The target is a protein tyrosine phosphatase family protein from Burkholderiales.

Target sequence: MALLLLATAPRAQGIDAPNVVPVTELLVTSGQPTADALSRLGAAGFQAVIYLAPSTVHSAVQEEPALLAKQGIEFVQIPIPFATPSAGHFRTVTAALQRLKDKKVLVHCEVNMRASSMVFLHRVVTLKDEPASAFAFVTRVWSPRGPWRTLIEEQLRESGIRFELL

Starting nanobody, numbered sequentially: EVQLQESGGGLVQAGGSLRLSCAASGSSGDPLTMGWYRQAPGKQREVVAVITDNGNIFYVDSVKGRFTISRDNAKNTVYLQMNSLKPEDTAVYYCNVLDVESPSDSEWGKGTLVTVSS

Backbone model:
Amino acid sequence: MALLLLATAPRAQGIDAPNVVPVTELLVTSGQPTADALSRLGAAGFQAVIYLAPSTVHSAVQEEPALLAKQGIEFVQIPIPFATPSAGHFRTVTAALQRLKDKKVLVHCEVNMRASSMVFLHRVVTLKDEPASAFAFVTRVWSPRGPWRTLIEEQLRESGIRFELL
Amino acid sequence: EVQLQESGGGLVQAGGSLRLSCAASGSSGDPLTMGWYRQAPGKQREVVAVITDNGNIFYVDSVKGRFTISRDNAKNTVYLQMNSLKPEDTAVYYCNVLDVESPSDSEWGKGTLVTVSS
Repeated sequence: MALLLLATAPRAQGIDAPNVVPVTELLVTSGQPTADALSRLGAAGFQAVIYLAPSTVHSAVQEEPALLAKQGIEFVQIPIPFATPSAGHFRTVTAALQRLKDKKVLVHCEVNMRASSMVFLHRVVTLKDEPASAFAFVTRVWSPRGPWRTLIEEQLRESGIRFELL
Repeated sequence: EVQLQESGGGLVQAGGSLRLSCAASGSSGDPLTMGWYRQAPGKQREVVAVITDNGNIFYVDSVKGRFTISRDNAKNTVYLQMNSLKPEDTAVYYCNVLDVESPSDSEWGKGTLVTVSS
């Protein structure tokens, strides 16, 4: 009888980051992962990371691009100043997500406020997902306000989508 | 413009406790998304704990079960209760805001030194 080595399961899911939200099997949103968490994303099956904060934010991990490159993970940075999100930022984010639709992607910022909101717009405006169901993944993180609420309402209106943010 | 001041650091033996405070002034009174960070000698500043404006809480794995973040909205103050301290917790601890609308809210203060002796 061959000796069967009992391998322990890989470390359980859960990225060491604020506000981790599994949206689909291929799409996760979160706040900033620690350097250790970034170094483990490849083992968790992630193939791309979209980072939505400027590199000057307090939570930034300066070695993040290098940590991801070592694992063959594509890194896409789309810096969105928190006070000034725009339709142009959304168009860039949704285009990146469309290109990566068959890959396991992490979209993150500092605490998932930017990421959850942009992924909501991608799901509803681009993918035509049902808005109330998609919005549940935002409200786990925050109730969008200020320029983020304005941007979301404008993008929904321009796309002919009736949905009230509560 | 929000201004933040850390306090409560000191020298403590391993296994001991400290409570750090982060007093905010100049805010609108609405809860802020706040984080505690630390920087050990020769290392990059790292996040330790976060409390969001709606009360969600995050801890890095290395402090889970030992550290507790809390907020007193009446005093506009965020706390970090640090129990079961270890020498590797030795660092300057900072507080700051996350995902805010004002860039001036993002400047670092001097922090508060925590030294844990073995």

All structures and binding effects here come from computation rather than measurement.

Binder Asp53, in CDR2, forms a salt bridge with the target's Arg145. Would you estimate that D53E strengthens, weakens or preserves binding?

Result: It strengthens binding, by this estimate. Glu53 keeps the bridge and also meets the target's Met113, probably thanks to its extra methylene. This becomes the working design.

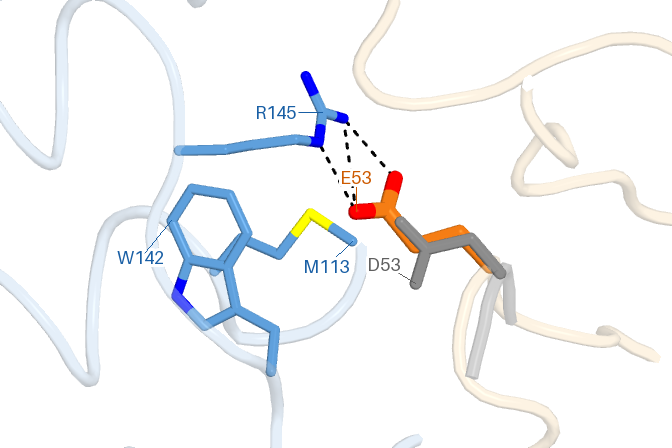
D53E beside Met113, Trp142 and Arg145, with the old side chain gray, the new one orange and target residues blue. These views use one predicted model apiece and draw its polar contacts as dashes; only those that persist from model to model count as bonds in the text.

Binder Asp99, in CDR3, pairs with the target's Arg114, touches Phe82 and Met113, and makes a backbone hydrogen bond to the like-charged Glu110. Compared with the working design, does D99G improve binding?

Result: No, predicted binding declines. Gly99 makes only a backbone bond to the target's Arg145, apparently too little here to replace the lost contacts. The mutation is dropped.

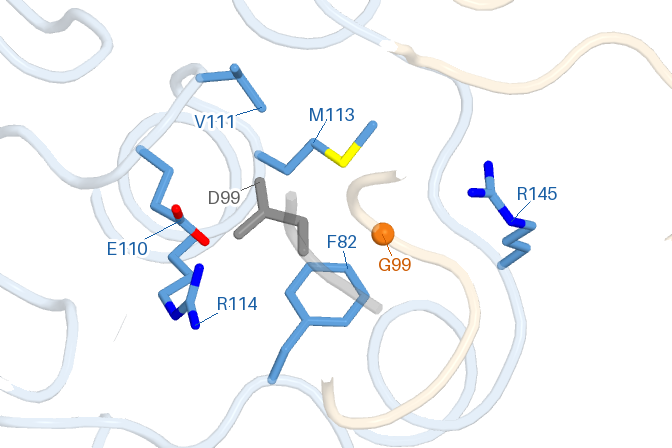
D99G near the target's Phe82, Glu110, Arg114 and Arg145.

Binder Ser104, in CDR3, has no lasting contact with the target. Is the S104D variant a stronger binder?

Result: No, it is predicted to bind about as well. Asp104 finds no partner either, which may explain why the charge matters little. Ser104 stays.

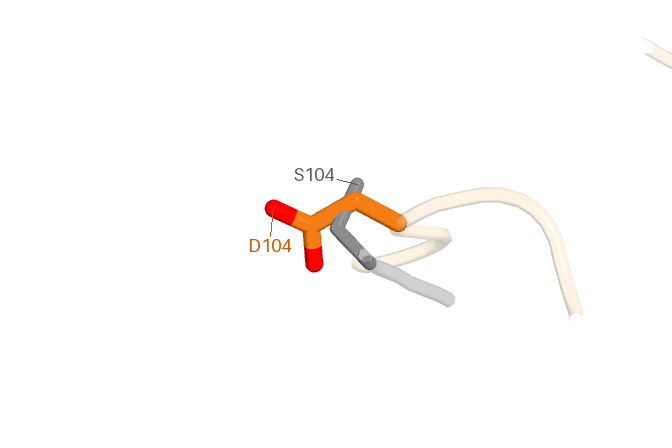
S104D, with no target residue close enough to draw.

Binder Asn56, in CDR2, hydrogen-bonds to the target's Asn19 and the backbone of Arg140. Does N56I strengthen, weaken or preserve binding?

Result: It weakens binding greatly, by this estimate. Ile56 rests against the target's Val141, but its hydrocarbon side chain can make neither bond, the likely cost. Binder Asn54 also loses its bond to Val141. Asn56 stays.

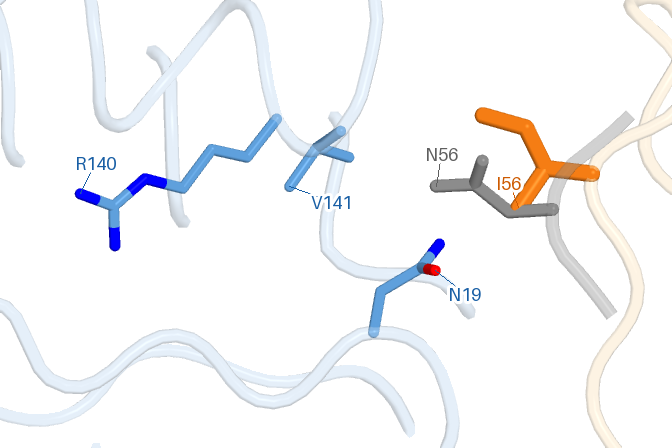
N56I beside the target's Asn19, Arg140 and Val141.

Binder Phe58, in CDR2, lies against the target's Asp16, Ala17 and Pro18, while Asp99 pairs with its Arg114. Does F58V+D99M improve on the working design?

Result: No, predicted binding declines sharply. Val58 reaches only the target's Asn19, Met99 trades the salt bridge for contact with Val111, and the nanobody repositions. Losing either the ring or the charge could be responsible. Both mutations are dropped.

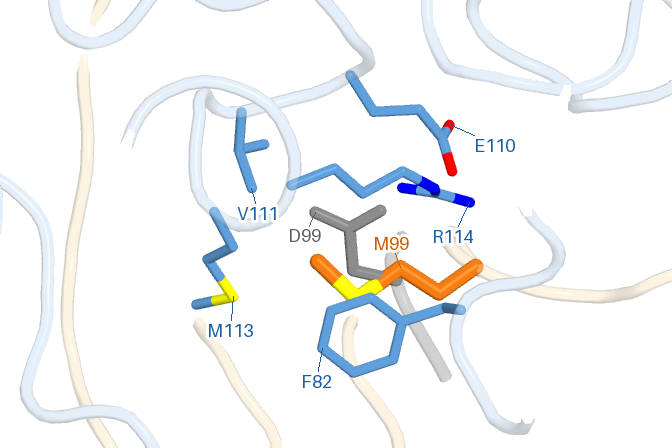
D99M among the target's Phe82, Glu110, Val111, Met113 and Arg114.

Binder Asn54, in CDR2, bonds to the backbone of the target's Val141, and Val100, in CDR3, grazes its Phe82. Is N54L+V100T a stronger binder?

Result: Yes, it is predicted to be stronger. Leu54 nestles against the target's Val141 and Trp142, while Thr100 still only grazes Phe82. The new hydrophobic contact is a plausible cause, though neither mutation is tested alone. Both join the working design.

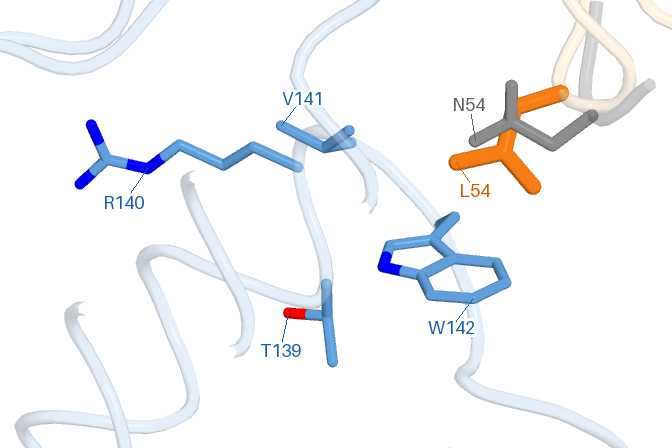
N54L beside the target's Thr139, Arg140, Val141 and Trp142.

Binder Glu53 engages the target's Met113 and Arg145, and Glu107, in CDR3, makes a backbone bond to its His58. What is your estimate for E53L+E107N: stronger, weaker or preserved binding?

Result: Much weaker, by this estimate. Leu53 touches the target's Met113 and Trp142, but Arg145 loses its bridges to both binder Glu53 and Glu101. Asn107 lets go of His58. Either loss could matter, and neither mutation is kept.

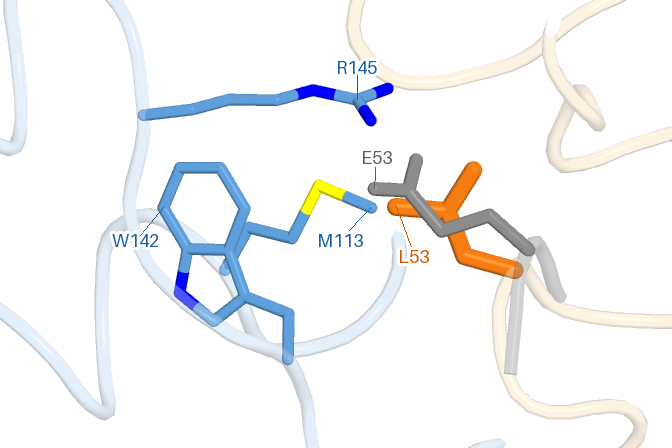
E53L beside the target's Met113, Trp142 and Arg145.

Binder Ser106, in CDR3, only brushes the target's His58. Does S106M improve binding over the working design?

Result: No, predicted binding falls steeply. Met106 gains packing and a backbone bond with His58, but binder Tyr37 leaves the target's Ser59, and binder Asp99 loses its bond to Glu110. The local gain may disturb the wider fit. Ser106 stays.

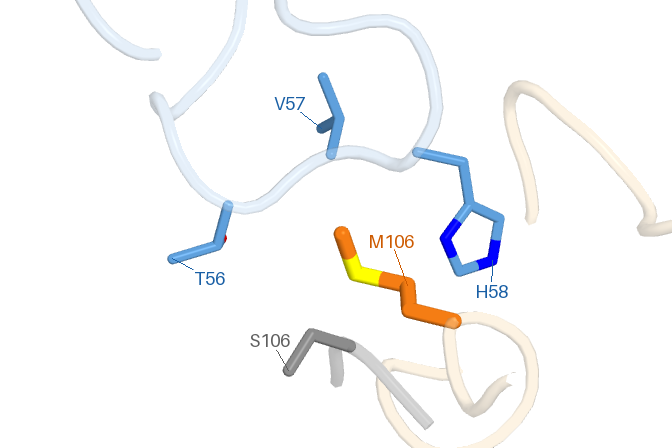
S106M near the target's Thr56, Val57 and His58, with the old binder laid onto the new pose.

Binder Asn56 bonds to the target's Asn19 and Arg140, and Phe58 covers its Asp16 to Pro18. Is N56D+F58W a stronger binder?

Result: No, it is predicted to be far weaker. Trp58 keeps the packing and adds a bond to the target's Ala17 backbone, but Asp56 holds nothing steadily. Aspartate lacks asparagine's hydrogen-bond donor, a likely problem, although the larger ring may contribute. Both are dropped.

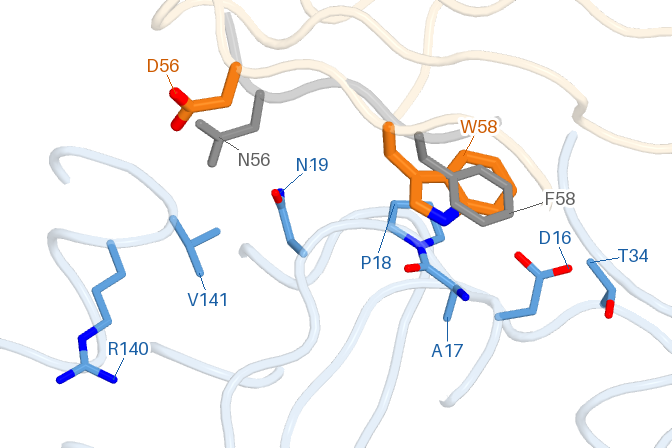
N56D+F58W near the target's Asp16 to Asn19, Arg140 and Val141.

Binder Glu53 meets the target's Met113 and Arg145, while Ser106 skims its His58. Does E53D+S106M strengthen, weaken or preserve binding?

Result: It weakens binding greatly, by this estimate. Asp53 keeps the salt bridge but misses Met113, and Met106 hardly reaches His58. S106M alone is already very unfavorable, so the share due to E53D is unclear. Neither is kept.

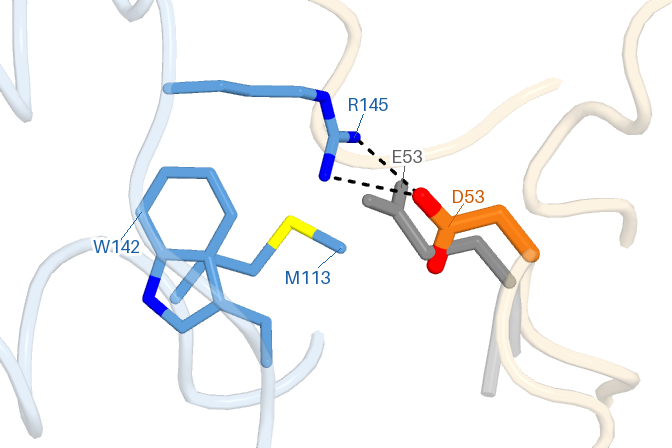
E53D beside the target's Met113, Trp142 and Arg145.

Binder Asn96, in CDR3, touches and hydrogen-bonds to the target's His58. Asp99 contacts the target's Phe82, Val111 and Met113, pairs with Arg114 and sits near acidic Glu110. Does N96T+D99G improve on the working design?

Result: Yes, predicted binding improves. Thr96 retains both His58 interactions, and Gly99 keeps a backbone bond to Glu110 without the charge repulsion. Binder Thr100 now settles against Phe82 and Met113, perhaps using the freed space. Since D99G alone hurt earlier, its effect seems to depend on Thr96 or the intervening N54L+V100T. Both mutations are carried forward.

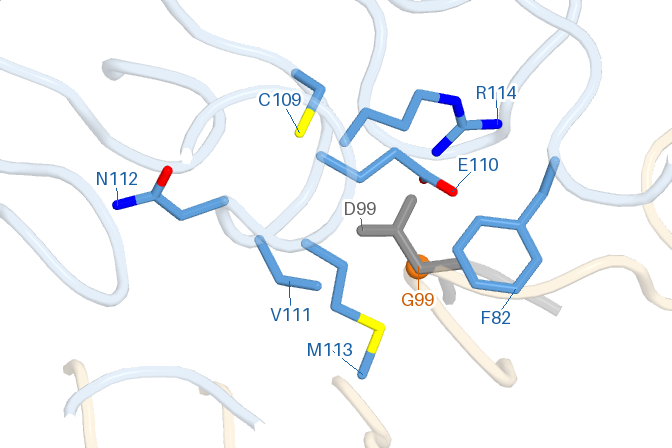
D99G near the target's Phe82 and Cys109 to Arg114.

Binder Ser104 now makes a backbone bond to the target's His58, which Ser106 just brushes. Is S104G+S106Q a stronger binder?

Result: No, it is predicted to bind about as well. Gln106 gains a backbone bond to His58 while binder residues 104 and 107 lose theirs, so the loop may simply exchange one grip for another. Both serines stay.

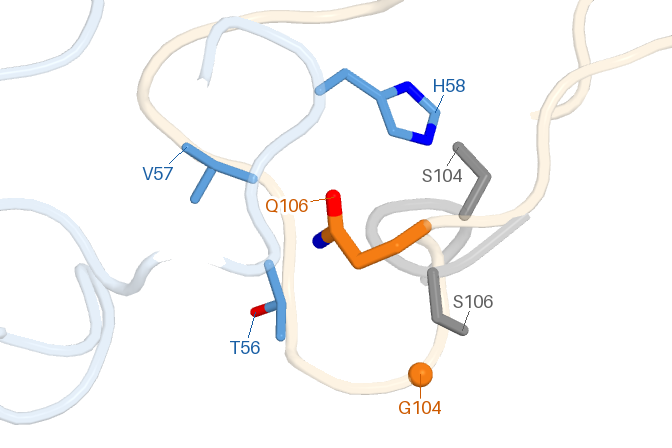
S104G+S106Q near the target's Thr56, Val57 and His58.

Binder Phe58 spans the target's Asp16, Ala17, Pro18 and Thr34, while Glu101, in CDR3, now lacks a steady partner. Would you expect F58M+E101S to strengthen, weaken or preserve binding?

Result: It weakens binding greatly, by this estimate. Met58 reaches only Ala17 and Pro18, Ser101 remains unengaged, and the nanobody sits differently. The missing flat ring is the likelier cause, though it is not isolated. Both are dropped.

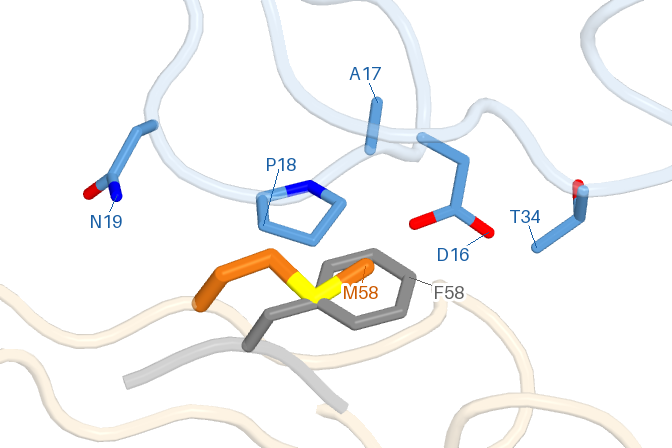
F58M beside the target's Asp16 to Asn19 and Thr34.

Binder Gly99 and Glu107 make backbone bonds to the target's Glu110 and His58, respectively. Does G99T+E107F improve binding over the working design?

Result: No, predicted binding declines sharply. Thr99 touches the target's Met113 and Phe107 skims His58, but both bonds vanish. Either bulkier residue could be displacing the CDR3 backbone. Neither is kept.

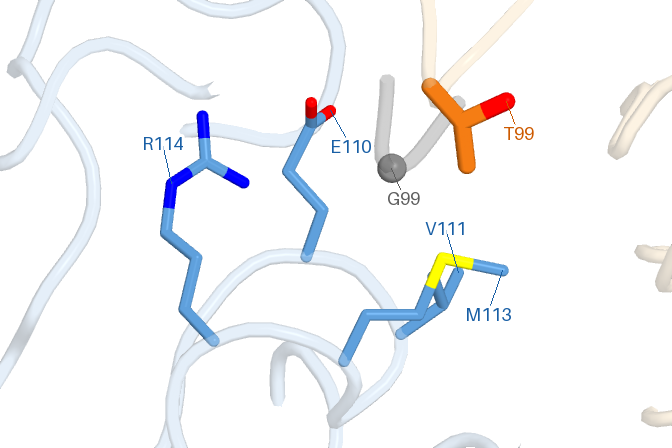
G99T beside the target's Glu110, Val111, Met113 and Arg114.

Binder Leu98, in CDR3, rests against the target's Glu110 and Val111. Is L98H a stronger binder?

Result: No, it is predicted to be weaker. His98 touches the same residues, but the nanobody moves, breaking bonds from binder Asn56 to target Asn19 and from binder Thr96 to target His58. A polar ring probably fits here less well than leucine, which stays.

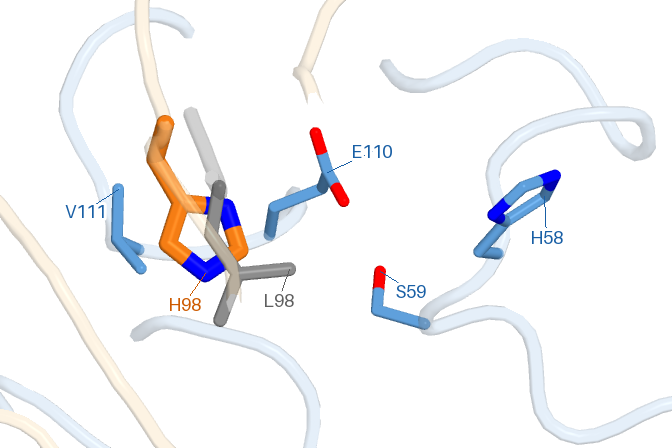
L98H near the target's His58, Ser59, Glu110 and Val111.

Binder Phe58 lies across the target's Asp16 to Pro18 and Thr34. Does F58Y strengthen, weaken or preserve binding?

Result: It preserves binding, by this estimate. Tyr58 still covers Asp16 to Pro18 and hydrogen-bonds to Asp16. That gain may be offset by losses, including the Thr34 contact and binder Lys64's salt bridge to Asp16. Phe58 stays.

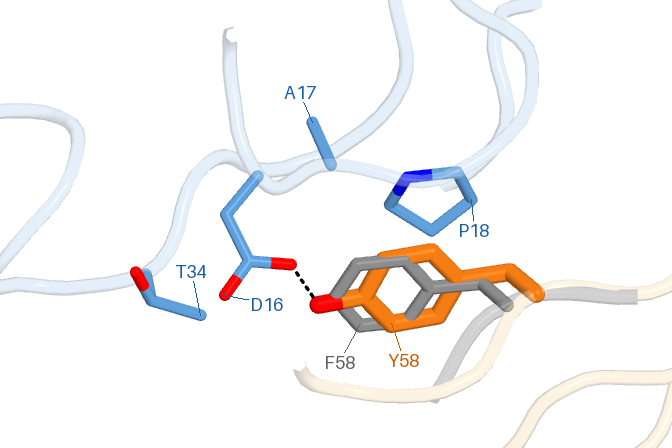
F58Y beside the target's Asp16, Ala17, Pro18 and Thr34.

Binder Asn56 still links the target's Asn19 and Arg140 backbone. Does N56Q improve on the working design?

Result: No, predicted binding falls steeply. Gln56 keeps the Arg140 bond but loses Asn19, suggesting that the amide must sit at just the right distance to reach both. Asn56 stays.

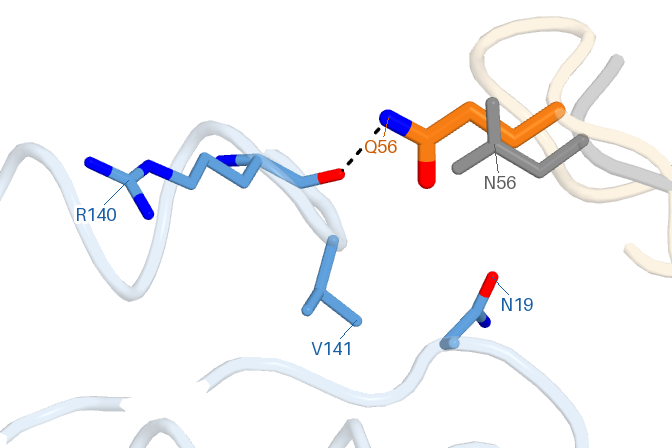
N56Q beside the target's Asn19, Arg140 and Val141.

Binder Glu53 engages the target's Met113 and Arg145, while Glu101 has no regular contact. Is E53D+E101D a stronger binder?

Result: No, it is predicted to bind about as well. Asp53 keeps Arg145 but loses Met113. Asp101 pairs with the target's Arg114 and touches and bonds to Phe82, but approaches acidic Glu110. Gains and losses may cancel, and neither mutation is kept.

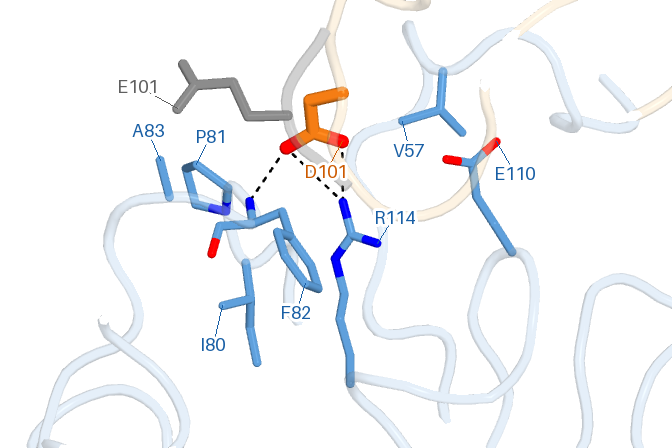
E101D near the target's Phe82, Glu110 and Arg114.

The best design carries D53E+N54L+N96T+D99G+V100T. It is predicted to bind far better than the starting nanobody, with a confidently modelled interface.

Final sequence: EVQLQESGGGLVQAGGSLRLSCAASGSSGDPLTMGWYRQAPGKQREVVAVITELGNIFYVDSVKGRFTISRDNAKNTVYLQMNSLKPEDTAVYYCTVLGTESPSDSEWGKGTLVTVSS

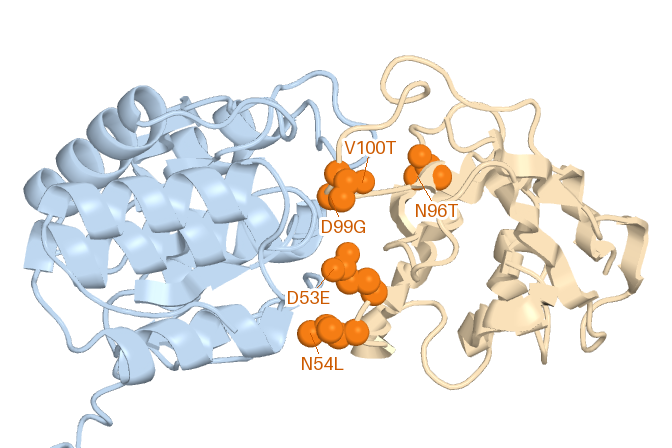
The final complex, with the target pale blue, the binder pale orange and side chains that differ from the start as orange spheres.

In CDR2, the predictions favor an acid at 53 for the target's Arg145, preferably glutamate, which also reaches Met113. They favor asparagine at 56 to link the target's Asn19 and Arg140, and phenylalanine or tyrosine at 58 over its Asp16 to Pro18. Leucine at 54, introduced alongside Thr100, appears to suit the target's hydrophobic Val141 and Trp142.

In CDR3, they favor leucine at 98 against the target's Glu110 and Val111, and the combination of Thr96, Gly99 and Thr100, which engages the target's His58, Glu110, Phe82 and Met113. Binder positions 101 and 104 look more tolerant.

The predictions argue against replacing binder Asn56, introducing His98 or Met106, or using Gly99 without its accompanying mutations. Designs that remove the acid at 53 or the ring at 58, or replace Glu107, also fare poorly, although each carries a second mutation.